Scientist: The target is a TNT domain-containing protein from Burkholderiaceae, possibly just one domain: MAGFGASKTVDVVSEAANSTSTSTAIQTYWPPNSGFFTQPVNQTLEAGTVVSRYGGFYDASGNFVDYGNFVAPADIPYGMRALPPGTDASKPLSVYQVVTPIQNVPTGPASPWFGELGLGTQHQLPLTIQDYLDSGALQLLNRTNPTK

The starting nanobody, numbered sequentially, is: QVQLQESGGGLVQPGGSLRLSCAASGFTSSNIVMGWFRQAPGKEREFVAASLESVGRTNYADSVKGRFTISTDNAKNTVYLQMNSLNSGDTAVYYCAAGDGRYGDMDILDDYNYWGQGTQVTVSS

A model of the two together, with the target as the first chain:
């Protein structure tokens, strides 16, 4: 998508640094507003909702672990998630079903970032994926590991 | 400009304690992961502890569980690492790091985009 470019960085004026010389001295690698394009609205993720996420890793014992807390509806195309370059090549894709409703979930479109279109819905879960897997509130449906 | 500055390193006897501090500035996201990593001479940098305050989650390397505690003071934009019951295996340069909880995991070095300069911790009898 040409509108945002692969190398686009958000010009964010540093409160503490070099705003006049390289006004992007507060160029953060990550989008502001936790990646939400607009102010998010809290939603409940109802039982049966299917979400997915690129994230997590395998520990030394071979157990999957994911301490992230952002998911998207499972059908959101990769480019609409606005993830860092190479995420789909380096992170497992896990598809989860909500078993126990998850309350108070900030929800809204992802900001265009990292040269990606964005605008896909993202959910900021109140706890980590691992917490929900441990409690049983999320159930794994499928996991696709990155190829090497 | 995002800046991280560690302090509090030093020489300590086995069984002793130290508290490391990391002053952070320039962040614009509310979903920041703050982590501590360490690197002993001739070894690769390894995960020690991390905190994602937005969800109240902390995680620790197995080698430090029960001995180290990560905490934050949001009013001062400072993250701390309280290190108790230190032993010679804890000797290393300790680095403060920052990542975004949206995009990366707490334990993965390559998911952290900002790093401090490091502070030396030496445990010797």

All structures and binding outcomes here are computed rather than measured.

The first variant pairs S54N with I108T. In CDR2, S54 grazes the target's N69 and P126; in CDR3, I108 packs against its F57. Harmful or helpful?

Colleague: Very harmful, by prediction. No reliable pose emerges. Threonine may offer too little hydrophobic surface to the target's F57, but either mutation could be responsible.

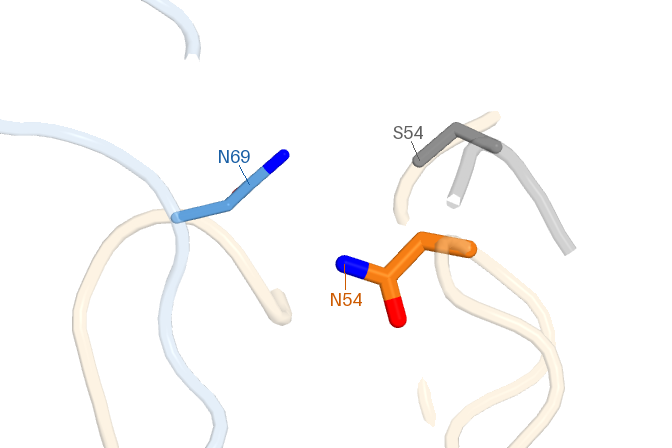
S54N near the target's N69, with the old side chain gray, the new one orange and target residues blue. Here and below, any dashes link polar atoms that lie close in one sampled model; the text goes by what most predictions agree on, which may be fewer bonds.

Scientist: Back on the starting design, take F27Y with D111S. F27 in CDR1 has no consistent target contact, and D111 in CDR3 forms a salt bridge with the target's K91. Does the pair help, hurt or stay neutral?

Colleague: It hurts predicted binding badly, and again the pose is uncertain. Serine cannot supply the charge for that bridge, though F27Y may contribute too.

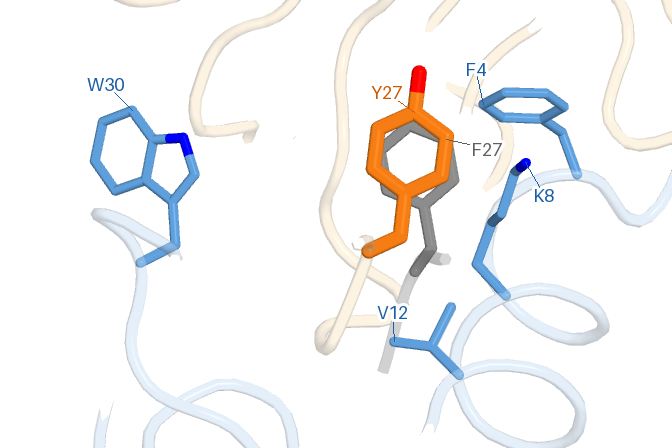
F27Y with the target's F4, K8, V12 and W30.

Scientist: D107N alters a CDR3 residue resting against the target's F57. Keep, cut or indifferent?

Colleague: Keep; predicted binding improves, making this the working design. N107 still rests there, while the binder's D105 shifts its packing and backbone hydrogen bond from the target's G56 to Y67. A neutral amide probably suits the aromatic neighbor better than a carboxylate does.

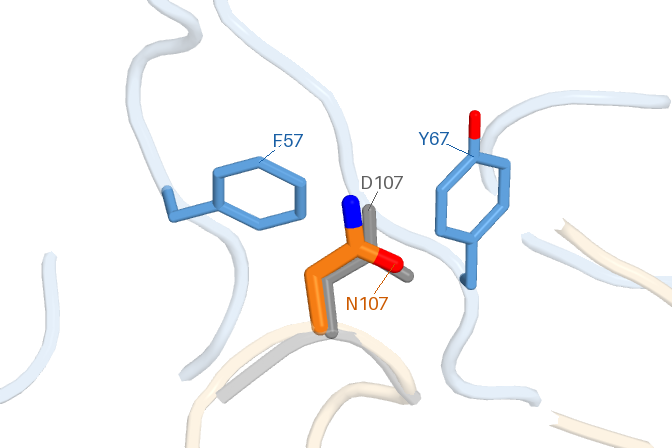
D107N beside the target's F57 and Y67.

Scientist: D105 in CDR3 now touches the target's F57 and Y67, hydrogen-bonding to the latter's backbone, but lies near the like-charged D66. Does D105G improve affinity?

Colleague: No, predicted affinity drops. Glycine only brushes the target's Y67. Losing the packing and hydrogen bond seems to outweigh any relief from repulsion.

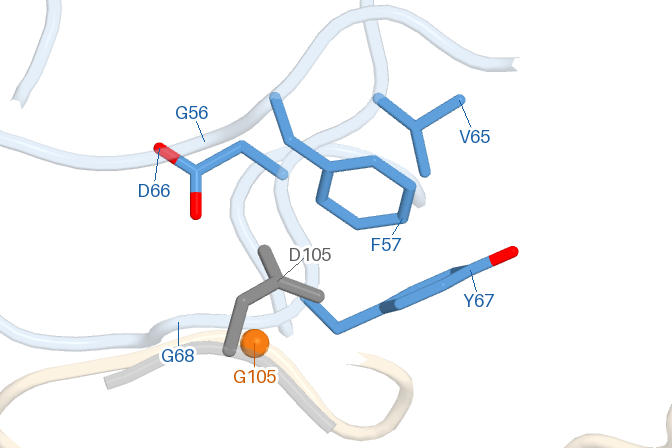
D105G amid the target's G56, F57, D66 and Y67.

Scientist: Next are Y103D and N113H, both in CDR3. Y103 lies against the target's W30, L83 and P84, and N113 against its Y29 and W30. Are they harmful or helpful?

Colleague: Helpful, the predictions suggest, so both join the working design. D103 hydrogen-bonds to the target's W30 and still meets P84, while H113 retains both aromatic neighbors. The binder's D105 returns to the target's G56 and gains a salt bridge with K91. Those polar contacts may explain the gain, but neither mutation can be credited alone.

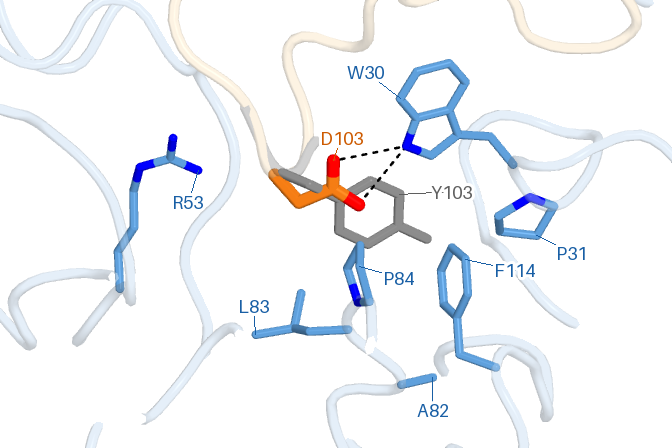
Y103D near the target's W30, L83 and P84.

Scientist: I32 in CDR1 touches the target's F4. How would you rate I32V?

Colleague: It hurts considerably in the model. V32 contacts the target's W30 instead, and the binder's T28 and S30 lose hydrogen bonds to the target, despite some gains in other loops. Removing one methyl group may reposition CDR1.

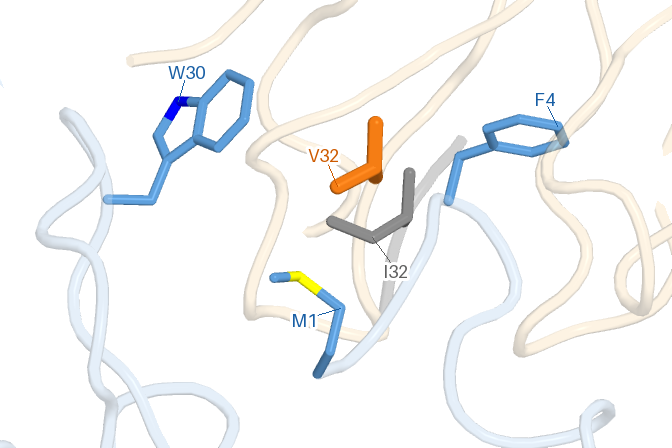
I32V with the target's M1, F4 and W30.

Scientist: L52 in CDR2 only skims the target's Y67, N69 and T128. What's your call on L52Y?

Colleague: Keep it in the working design; computed binding improves. Y52 packs against the target's N69 and hydrogen-bonds to it, while the binder's N31 gives up its own bond to that residue. The binder's V55 also gains contact with the target's T128. Tyrosine appears to have the right reach and polarity for this spot.

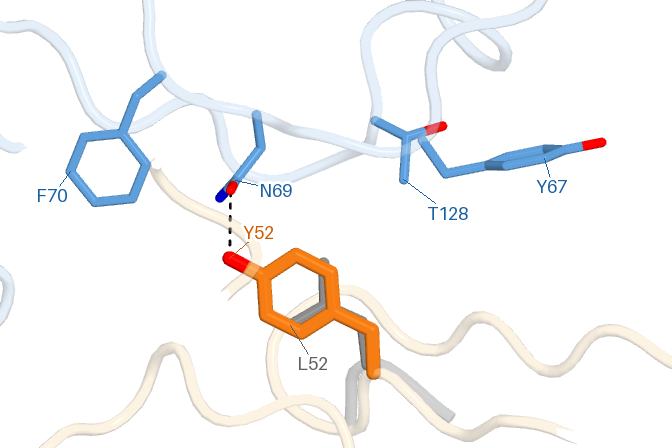
L52Y among the target's Y67, N69, F70 and T128.

Scientist: D103 now just packs against the target's P84. Would D103E raise affinity?

Colleague: No, affinity is predicted to fall. Glutamate retains that contact, but the binder's N31 loses a hydrogen bond to the target's Q124, and its V2 leaves the target's T28. The charge is unchanged, so the extra length may nudge the binder out of place.

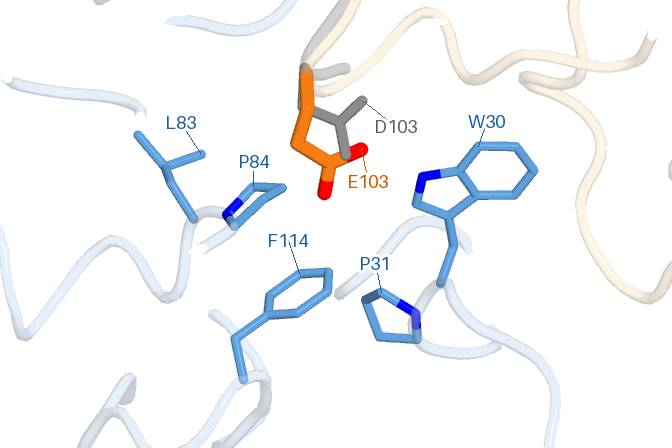
D103E near the target's W30, L83 and P84.

Scientist: And D103N, for that same aspartate against the target's P84: harmful or helpful?

Colleague: Harmful, according to the prediction. Asparagine makes the same contact, so the contacts don't explain the drop. Together with the glutamate variant, it suggests that both short length and negative charge matter here.

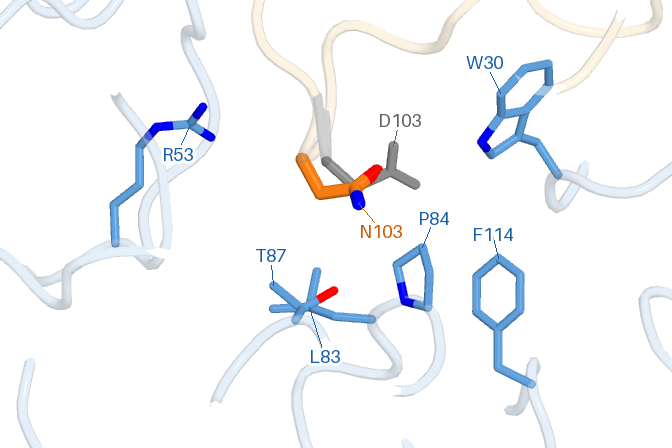
D103N with the target's W30, R53, L83 and P84.

Scientist: R57 in CDR2 lies against the target's Y67 and forms a salt bridge with its D131. Does R57G help, hurt or do neither?

Colleague: It hurts predicted binding severely, leaving no dependable pose. Glycine removes both the charge and the packing surface, and may loosen the loop. The arginine looks like an anchor.

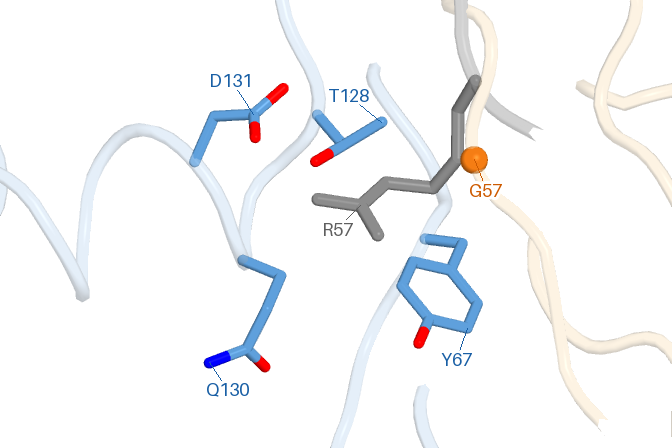
R57G near the target's Y67, T128 and D131.

Scientist: Now F27Y comes with D105H. F27 barely reaches the target's W30. D105 packs on the target's G56 and F57, bonds to the G56 backbone and pairs with K91, still close to D66. Keep, cut or indifferent?

Colleague: Cut; modelled binding worsens sharply. H105 preserves the packing, but loses the backbone bond and has only a hydrogen bond in place of the salt bridge. Y27 grazes the target's F4, and the binder's I32 and Y114 lose their packing on W30. The missing charge could matter, but both variants containing F27Y fare badly, so the blame is unresolved.

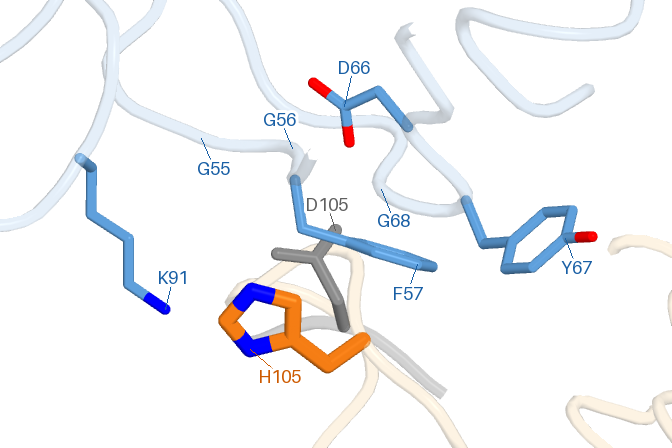
D105H amid the target's G56, F57, D66 and K91.

Scientist: V55 in CDR2 nestles against the target's N69, L127 and T128. Does V55W strengthen binding?

Colleague: No, predicted affinity plunges, and no convincing pose is found. The indole is probably too bulky for a space that accommodates valine.

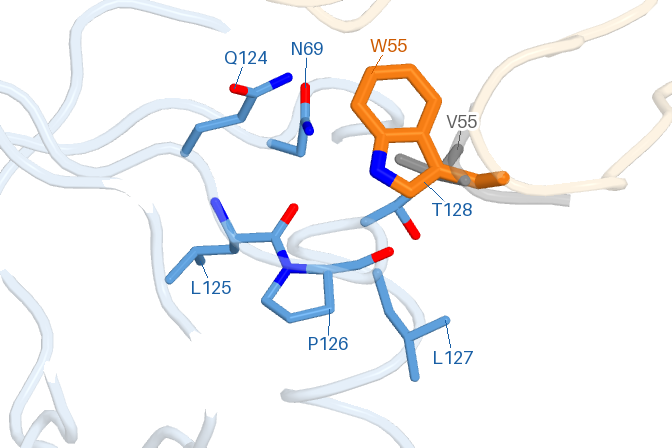
V55W laid onto the earlier design's pose, beside the target's N69, L127 and T128.

Scientist: G101 in CDR3 makes only glancing contact with the target's R53, G68, N69 and F70. Is G101N harmful or helpful?

Colleague: Strongly harmful, by prediction, even though asparagine hydrogen-bonds to the target's Y67 backbone and packs against G68. The new contacts don't account for that. Perhaps the loop needs glycine's small size or backbone freedom.

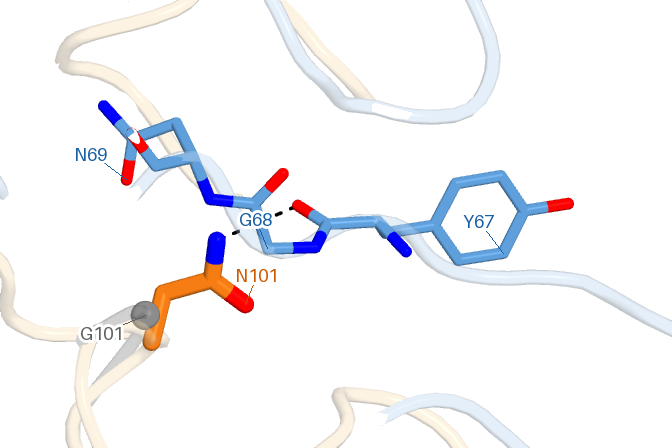
G101N beside the target's Y67, G68 and N69.

Scientist: Y52 packs against the target's N69 and hydrogen-bonds to it. How does Y52W rate?

Colleague: It hurts computed binding greatly. Tryptophan spreads over the target's Y67, G68, N69 and T128, but the hydrogen bond disappears, and the binder's N31 loses the target's S34, F70 and Q124. Leucine seems to offer too little contact here, and tryptophan enough bulk to displace CDR1.

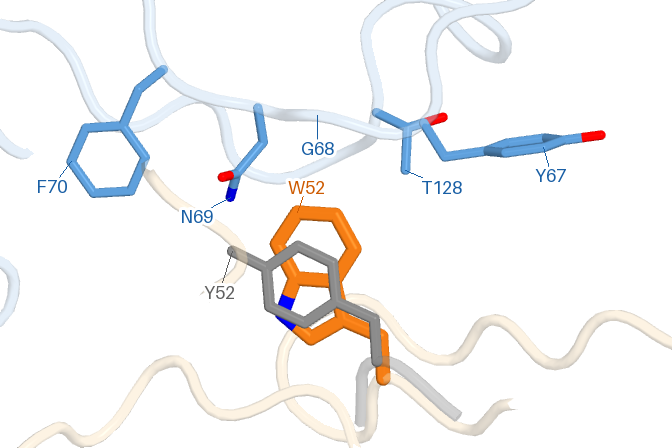
Y52W among the target's Y67, G68, N69 and T128.

Scientist: D111 has its salt bridge with the target's K91. Keep or cut D111Y?

Colleague: Cut; predicted binding is far weaker. Tyrosine touches the lysine and hydrogen-bonds to it, but the pose shifts, and the binder's N31 and I32 lose the target's Q124 and W30 as other contacts form. The charge pair probably helps position the binder, which also fits the earlier variant containing D111S.

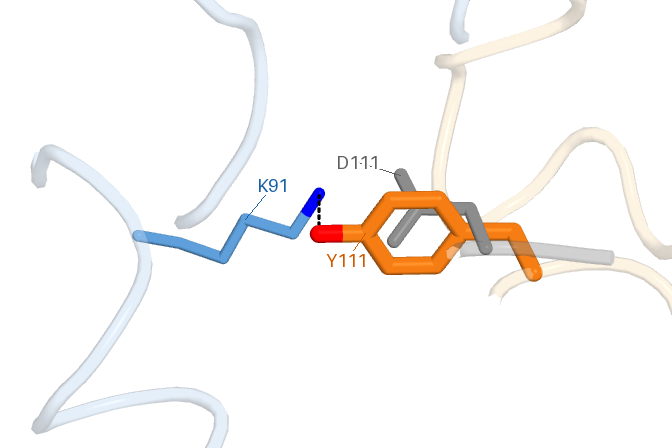
D111Y beside the target's K91.

Scientist: Which design comes out best overall?

Colleague: The one carrying L52Y, Y103D, D107N and N113H. Its predicted binding is far better than the start's, and its interface is modelled with confidence: QVQLQESGGGLVQPGGSLRLSCAASGFTSSNIVMGWFRQAPGKEREFVAASYESVGRTNYADSVKGRFTISTDNAKNTVYLQMNSLNSGDTAVYYCAAGDGRDGDMNILDDYHYWGQGTQVTVSS

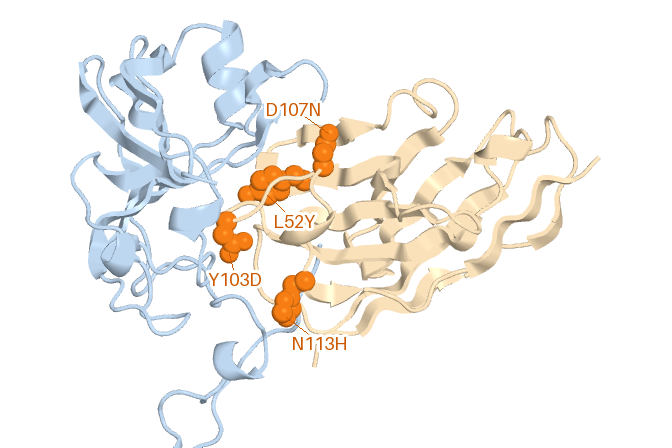
The final complex, with the target pale blue, the binder pale orange and the side chains that differ from the start as orange spheres.

Scientist: So what does this target want from a binder?

Colleague: The predictions favor complementary charges: the binder's R57 facing the target's D131, and its D105 and D111 facing K91. Around the target's N69, they favor tyrosine at binder position 52 and a compact valine at 55. In CDR3, they prefer glycine at 101, aspartate at 103 and neutral asparagine at 107.

The model also has the binder's I32, D100, H113 and Y114 covering the target's W30, and I108 against its F57. The binder's R102 hydrogen-bonds to the target's R53, R81, A82 and Q122. Of these binder residues, only I32 is tested alone, and isoleucine is preferred to valine.

The predictions argue against removing those salt-bridging charges, placing tryptophan at 52 or 55, lengthening or neutralizing D103, and giving position 101 an asparagine. Extra contacts at one residue can come with a poorer fit overall.